Point mutations in a minibinder against a ChrR-like cupin domain

The binder covers a sheet of strands on the target, where exposed hydrophobic side chains lie beside a few charged ones and a loop near the N-terminus forms one edge. The target is a ChrR-like cupin domain-containing protein from Alphaproteobacteria, and the binder is an 81-residue helical miniprotein.

Target sequence: MTETYRFDDRTIAWKPFAGFEGLYYHLLSVDHDAQVVDMLMKFDPHAECVPHRHVGPTKTLVLQGEHSLYDPVPDHGPANTTRRASGFGANRGDETHIEGGGADGAIILLMMTARDGVVYEILGADGGVERRITLDDFQRGLEKQQRDGRTRQRVQQ

Starting binder: GDEDEDIRDEAEEIAELFMDIMERNPDLALKIMLDLLENMGGGRVYLEAFLRILEEYLKRGNADNTEDIREVIEILREMLR

Every structure and every conclusion about binding here comes from computational prediction, with nothing measured. Each mutant is built on and compared with the baseline, meaning the best design so far. Mutations are always in the binder, which meets the target with its first two helices.

1. Provided Glu10Phe is present, the binder's hold on the target is predicted to loosen. Glu10, in the first helix, rests against the target's Phe88. A second aromatic ring might seem a natural partner, but the mutant has no reliable docked structure, so its contacts cannot tell us what changes. The starting design remains the baseline.

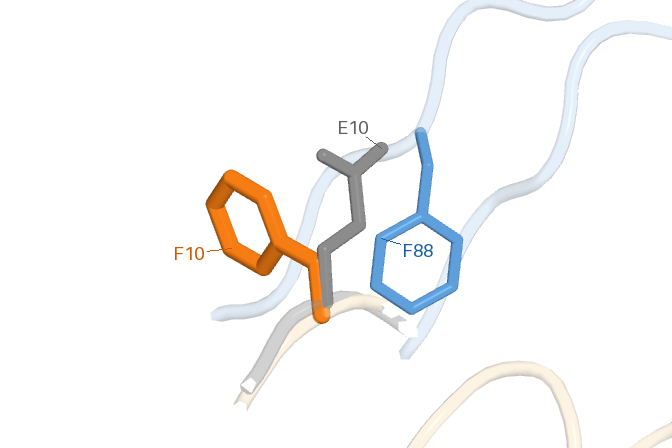
Glu10Phe near the target's Phe88, with the old side chain in gray, the new one in orange and target residues in blue. Throughout, dashed lines are the polar contacts of just the one model drawn; the text follows the consensus of the predictions, so the two can differ.

2. Computationally, the binder carrying Ile14Val binds comparably to the baseline. Ile14 sits one helical turn further along and also touches the target's Phe88. Valine keeps that contact with one carbon fewer, suggesting that the extra carbon contributes little. With no gain, the mutation is left behind.

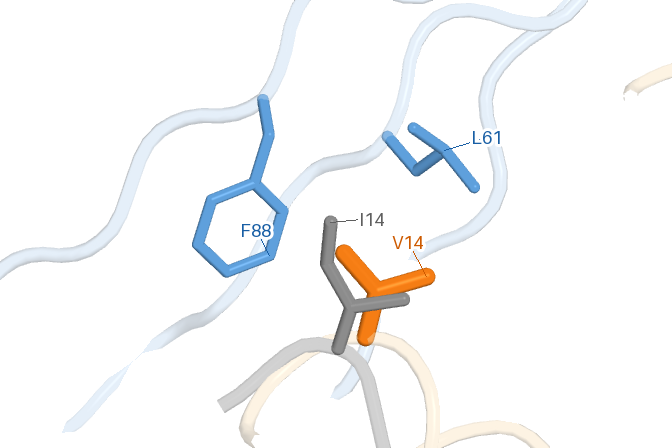
Ile14Val beside the target's Leu61 and Phe88.

3. In the prediction, Glu10Trp makes the binder less sticky toward the target. As with phenylalanine, replacing the glutamate next to the target's Phe88 leaves the binder's placement uncertain. Simply offering that ring more hydrophobic surface from this position does not seem to help, and Glu10 stays.

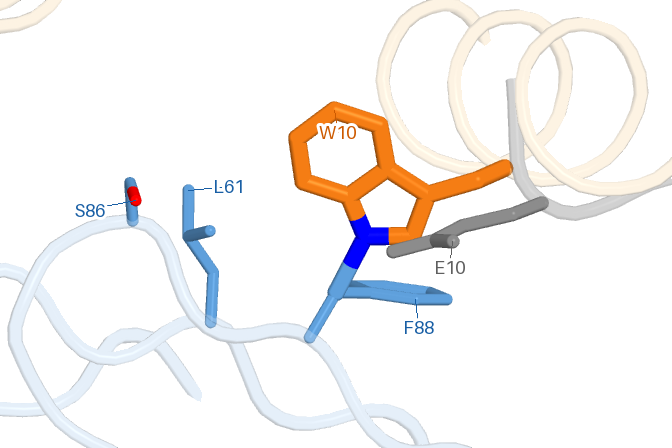
Glu10Trp with the target's Leu61, Ser86 and Phe88.

4. Given Asp35Gly, the model expects essentially unaltered binding. Asp35, in the second helix, only grazes the target's Tyr5 and Phe7, and glycine still brushes Tyr5. Elsewhere, the binder's Lys31 gains a hydrogen bond to the target's Thr11, while the binder's Asp20 leaves the target's Met111. There seems to be little to lose by removing this side chain, and the baseline stands.

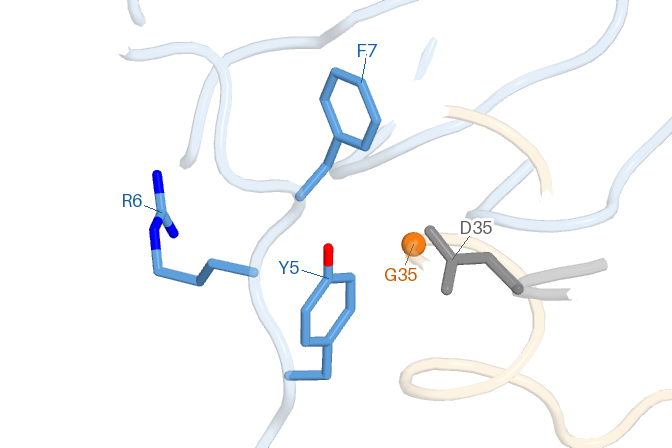
Asp35Gly next to the target's Tyr5, Arg6 and Phe7.

5. Predicted binding after Arg24Met: reduced. Arg24, late in the first helix, lies against the target's Ser29. Methionine keeps that contact, but the binder's Ile21 loses touch with the target's Asp38. The target has two aspartates in this area, Asp31 and Asp38, so giving up a positive charge is a plausible cost. Arginine is retained.

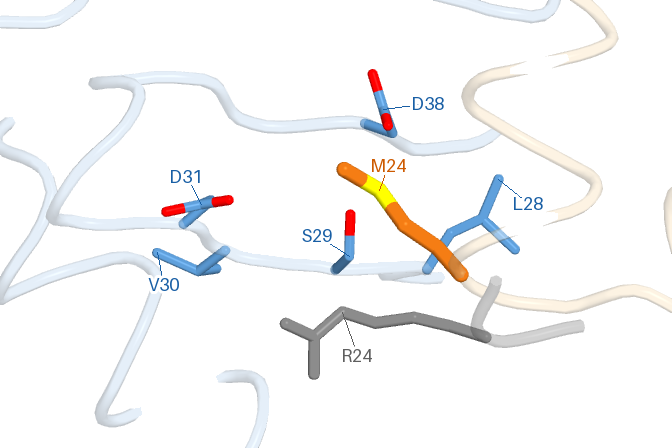
Arg24Met with the target's Leu28, Ser29, Val30, Asp31 and Asp38.

6. With Ile14Trp in place, the binder's grip should hold about steady, according to the model. The larger ring trades the target's Phe88 for Leu61 and Ser86, and the neighbours rearrange. The binder's Leu17 gains the target's Leu61 and Phe88 but loses Leu109, and the binder's Glu10 leaves Phe88. The salt bridge to the target's Lys59 passes from the binder's Glu16 to Asp20. These exchanges apparently cancel, and Ile14 stays.

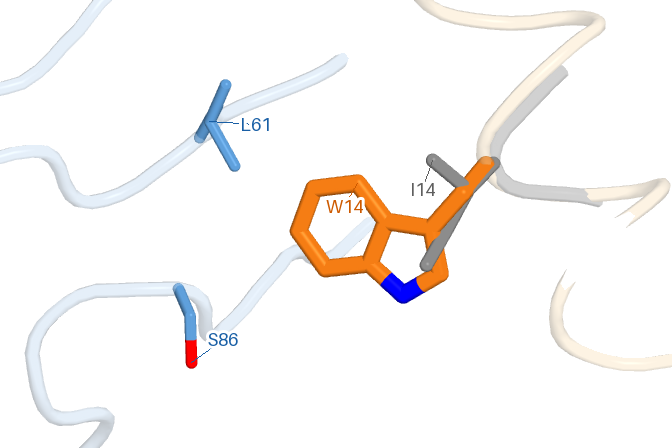
Ile14Trp near the target's Leu61 and Ser86, with the old binder laid onto the new pose.

7. The Glu10Pro mutant computes as binding less favorably than the baseline. Once again, the model cannot place the binder with confidence. Proline disrupts helices, but that would not account for the two aromatic mutants. All three remove a charged, helix-friendly residue, which may matter more than its contact with the target's Phe88. The glutamate is kept.

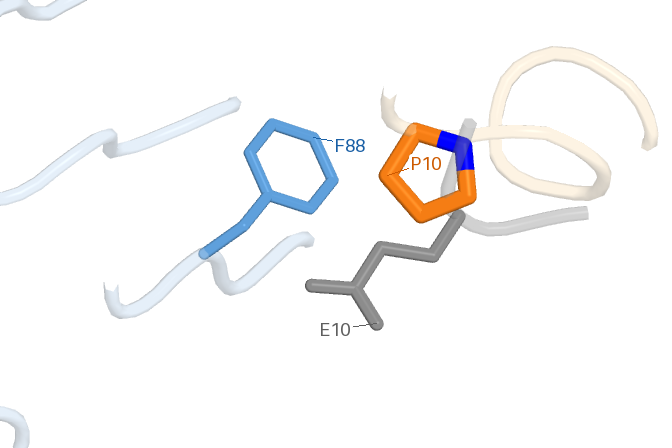
Glu10Pro beside the target's Phe88.

8. As modelled, Lys31Glu leaves the binder less sticky toward the target. Lys31, in the second helix, makes only a glancing contact with the target's Asp8, and the mutant yields no trustworthy pose. Repulsion between the new glutamate and that aspartate is a reasonable guess, since charges act even without close packing. The mutation is dropped.

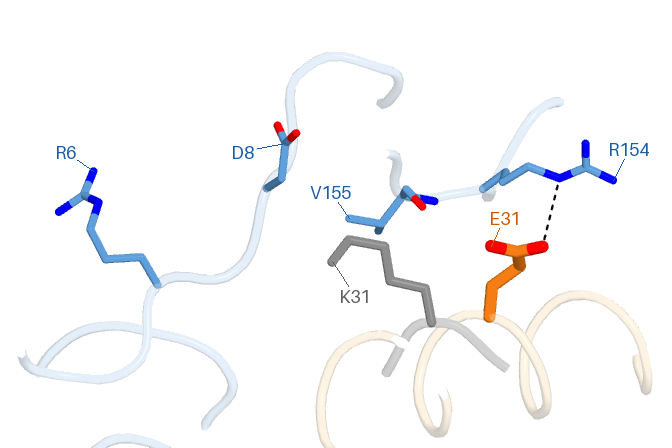
Lys31Glu with the target's Arg6, Asp8, Arg154 and Val155.

9. Given Leu17Phe, the model expects improved binding. Leu17, in the first helix, lies on the target's Leu109 and Met111. Phenylalanine keeps both and also reaches Lys59, Leu61 and Phe88, so its broad ring probably covers this largely hydrophobic patch more fully. The binder's Asp20 moves away from the like-charged Asp38 of the target and takes over the Lys59 salt bridge from Glu16. The binder's Asn25 gains hydrogen bonds to the target's Ser29 and Asp38, while its Glu10 loses contact with Phe88. This mutant becomes the baseline.

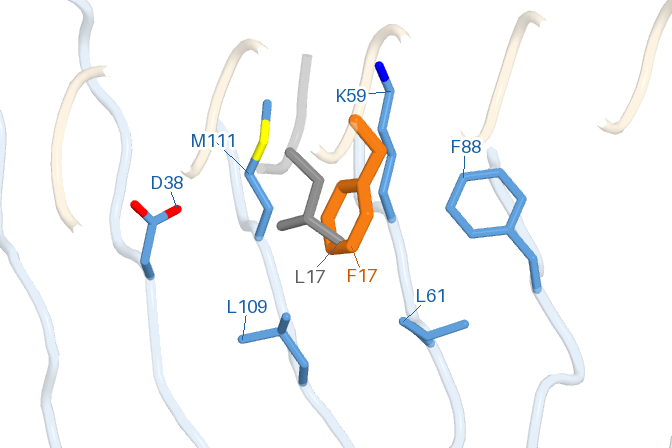
Leu17Phe among the target's Asp38, Lys59, Leu61, Phe88, Leu109 and Met111.

10. Predicted binding after Leu36Phe: greatly improved. In the second helix, Leu36 touches only the target's Ser86. Phenylalanine adds packing against Tyr5 and Leu61, along with a backbone hydrogen bond to Tyr5. The first helix also adjusts, bringing the binder's Ile14 onto the target's Leu61 and its Phe18 and Ile21 onto Leu109, although Asn25 gives up its two new hydrogen bonds. The ring likely fills space between the target's loop and sheet that leucine leaves open. The baseline now carries both Leu17Phe and Leu36Phe.

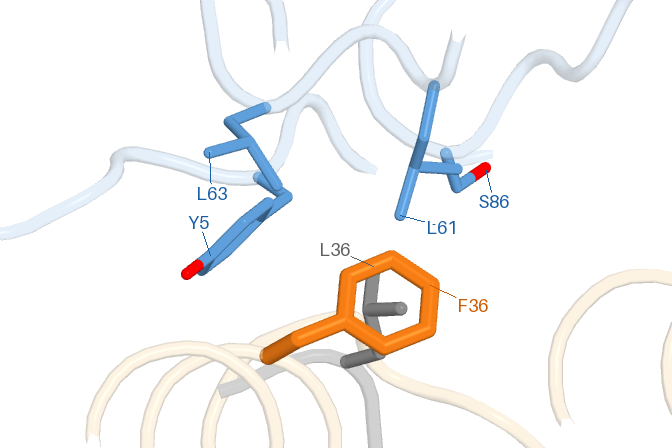
Leu36Phe with the target's Tyr5, Leu61, Leu63 and Ser86.

11. Provided Met40Ala is present, the binder's hold is expected to loosen. Met40 sits in the loop after the second helix and leans on the target's Tyr5, which alanine can hardly reach. A long, flexible, nonpolar side chain appears useful for covering that ring, so methionine stays.

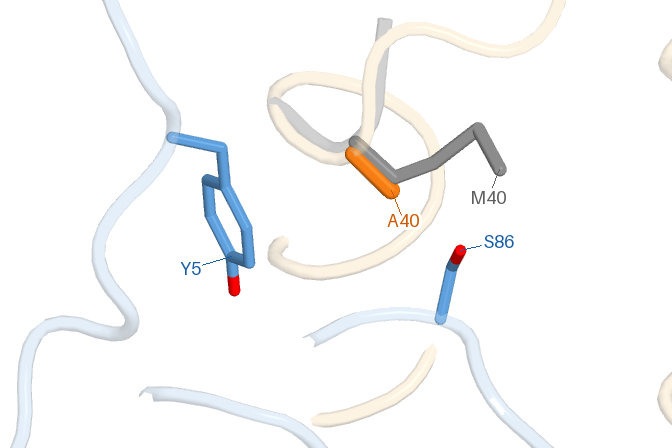
Met40Ala near the target's Tyr5 and Ser86.

12. Computationally, the binder carrying Phe36Tyr compares unfavorably with the baseline. Tyrosine keeps the contacts with the target's Leu61 and Ser86 and the backbone hydrogen bond to Tyr5, but no longer packs against Tyr5. The added hydroxyl may be awkward to fit or to bury in such hydrophobic surroundings. Phe36 is retained.

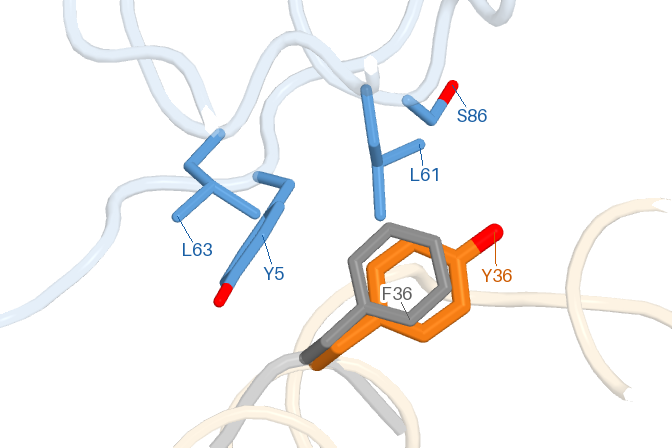
Phe36Tyr with the target's Tyr5, Leu61, Leu63 and Ser86.

13. In the prediction, Arg24Lys makes the binder far less sticky. In the current baseline, Arg24 lies against the target's Asp31 and Val36 and forms a salt bridge with Asp38. Lysine pairs with Asp31 instead and touches Ser29, losing both Val36 and Asp38. Further away, the binder's Phe17 comes off the target's Leu61 and its Ile32 comes off Leu109. Positive charge alone seems insufficient, so arginine's reach and flat, multi-donor tip probably matter. Arg24 stays.

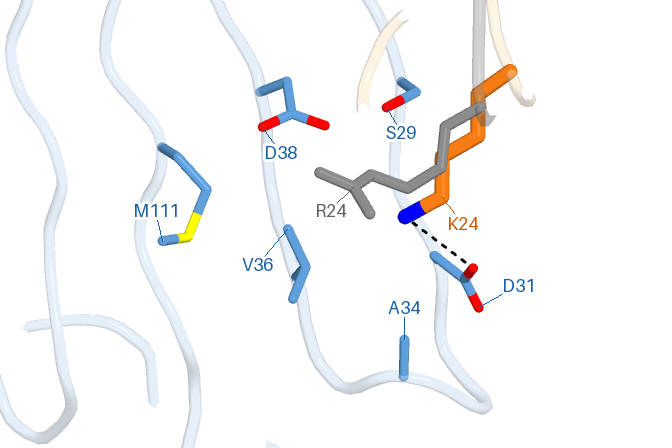
Arg24Lys with the target's Ser29, Asp31, Ala34, Val36, Asp38 and Met111.

14. Given Arg24Leu, the model expects sharply diminished binding. Leucine touches only the target's Ser29 and cannot replace the salt bridge to Asp38. The binder's Asn25 also loses its packing and backbone hydrogen bond with the target's Leu28, and the binder's Phe18 leaves Leu109. As with methionine, a nonpolar side chain looks ill suited to this acidic patch, and the baseline is unchanged.

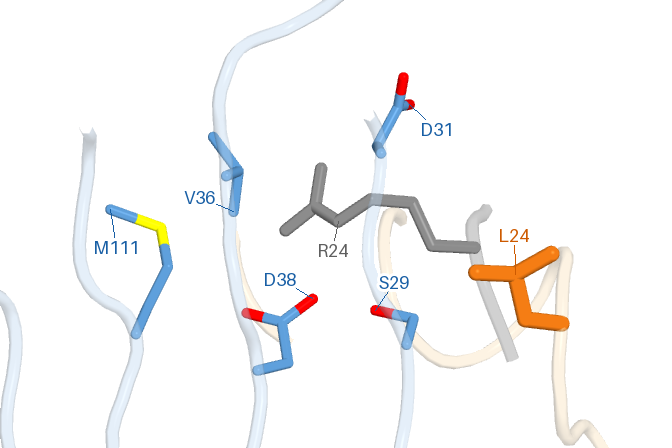
Arg24Leu with the target's Ser29, Asp31, Val36, Asp38 and Met111.

15. Predicted binding after Asp35Leu: about the same. By now Asp35 hydrogen bonds to the target's Tyr5 and packs against Tyr5 and Phe7, but sits close to the like-charged Asp8. Leucine removes that repulsion and keeps only the Phe7 contact. The binder's Phe36 gains the target's Leu63 but loses its hydrogen bond to Tyr5, while the binder's Asn39 picks up the target's Arg6. Together with the glycine result, this suggests a tolerant position. Asp35 remains.

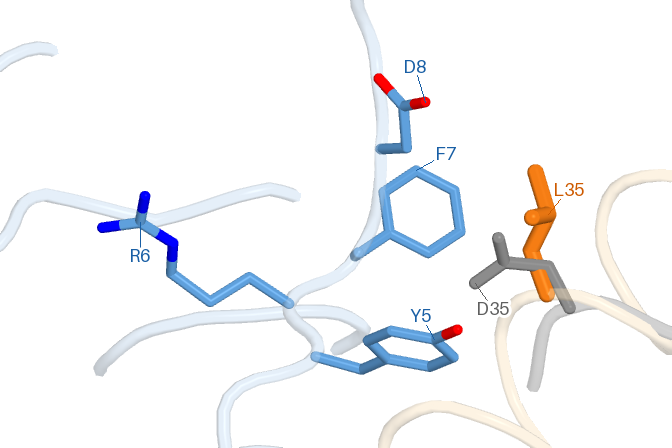
Asp35Leu beside the target's Tyr5, Arg6, Phe7 and Asp8.

16. With Glu13Tyr present, the modelled grip on the target holds steady. Glutamate and tyrosine both rest on the target's Phe88 from the first helix, and no other contact changes. The ring finds no additional partner, which may be why it brings no benefit. The mutation is not carried forward.

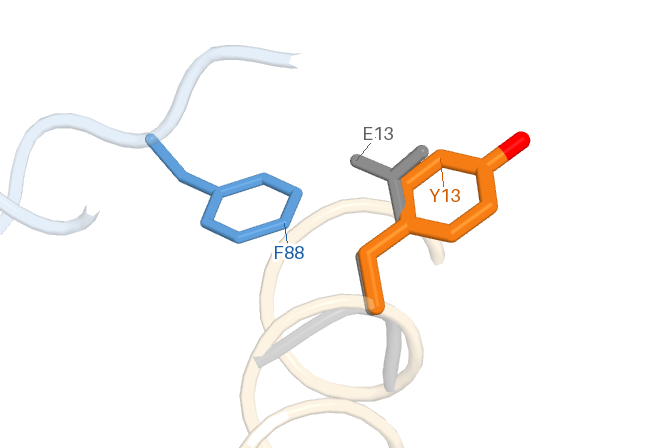
Glu13Tyr next to the target's Phe88.

17. The Arg24Asn mutant computes as binding much less favorably than the baseline. Asparagine is polar but short and neutral, and it touches the target's Ser29 in place of Asp31, Val36 and Asp38. The binder's Ile32 also leaves the target's Leu109, and its Asp35 loses the hydrogen bond to Tyr5. Like the other replacements here, it presumably lacks arginine's combination of charge and reach, so Arg24 is kept.

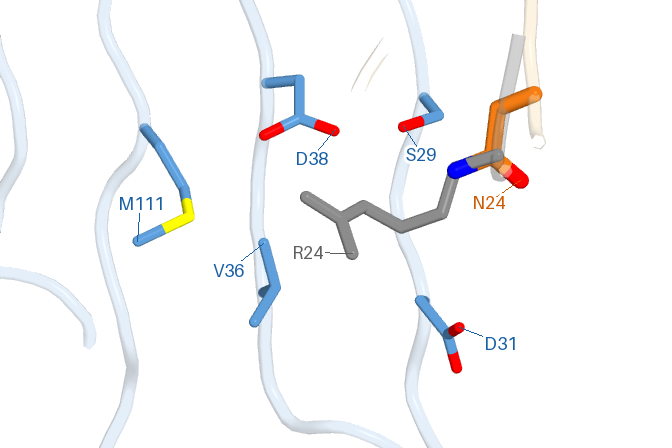
Arg24Asn with the target's Ser29, Asp31, Val36, Asp38 and Met111.

18. As modelled, Ile21Tyr renders the binder far less sticky. Both side chains pack from the first helix against the target's Asp38 and Leu109, so the local contacts do not explain the drop. In the second helix, however, Ile32 loses the target's Leu109 and Phe36 loses its backbone hydrogen bond to the target's Tyr5. The bulkier residue may be shifting the whole binder. Ile21 stays.

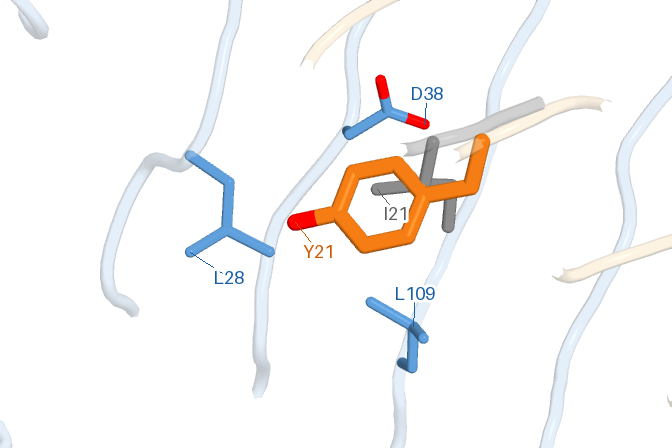
Ile21Tyr with the target's Leu28, Asp38 and Leu109.

The best design overall is mutant 10, which combines Leu17Phe and Leu36Phe. It is predicted to bind far better than the starting design, with a confidently modelled interface.

Final binder: GDEDEDIRDEAEEIAEFFMDIMERNPDLALKIMLDFLENMGGGRVYLEAFLRILEEYLKRGNADNTEDIREVIEILREMLR

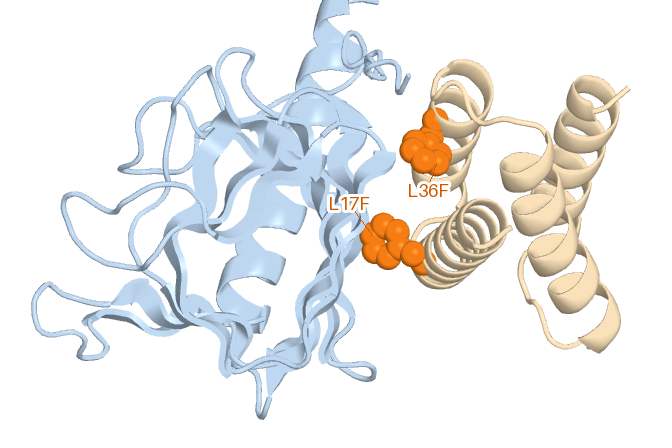
The whole final complex, with the target in pale blue, the binder in pale orange and the side chains that differ from the start as orange spheres.

For this target, the predictions favor a hydrophobic centre built around two binder phenylalanines. Phe17 spans the target's Lys59, Leu61, Phe88 and Leu109, while Phe36 joins Tyr5 to Leu61 and Ser86. The binder's Ile14, Phe18, Ile21 and Ile32 complete the packing, and its Met40 supplies a long nonpolar side chain against the target's Tyr5. On the acidic side, the predictions favor arginine at binder position 24, paired with the target's Asp38, over every alternative tried, including lysine.

Binder positions 13, 14 and 35 accept the substitutions tried without a predicted gain. The changes to avoid are tyrosine at 21 or 36, alanine at 40, a negative charge at 31 near the target's Asp8, and aromatics or proline in place of Glu10. Larger rings appear to pay off only where they fit and reach more of the target's hydrophobic surface.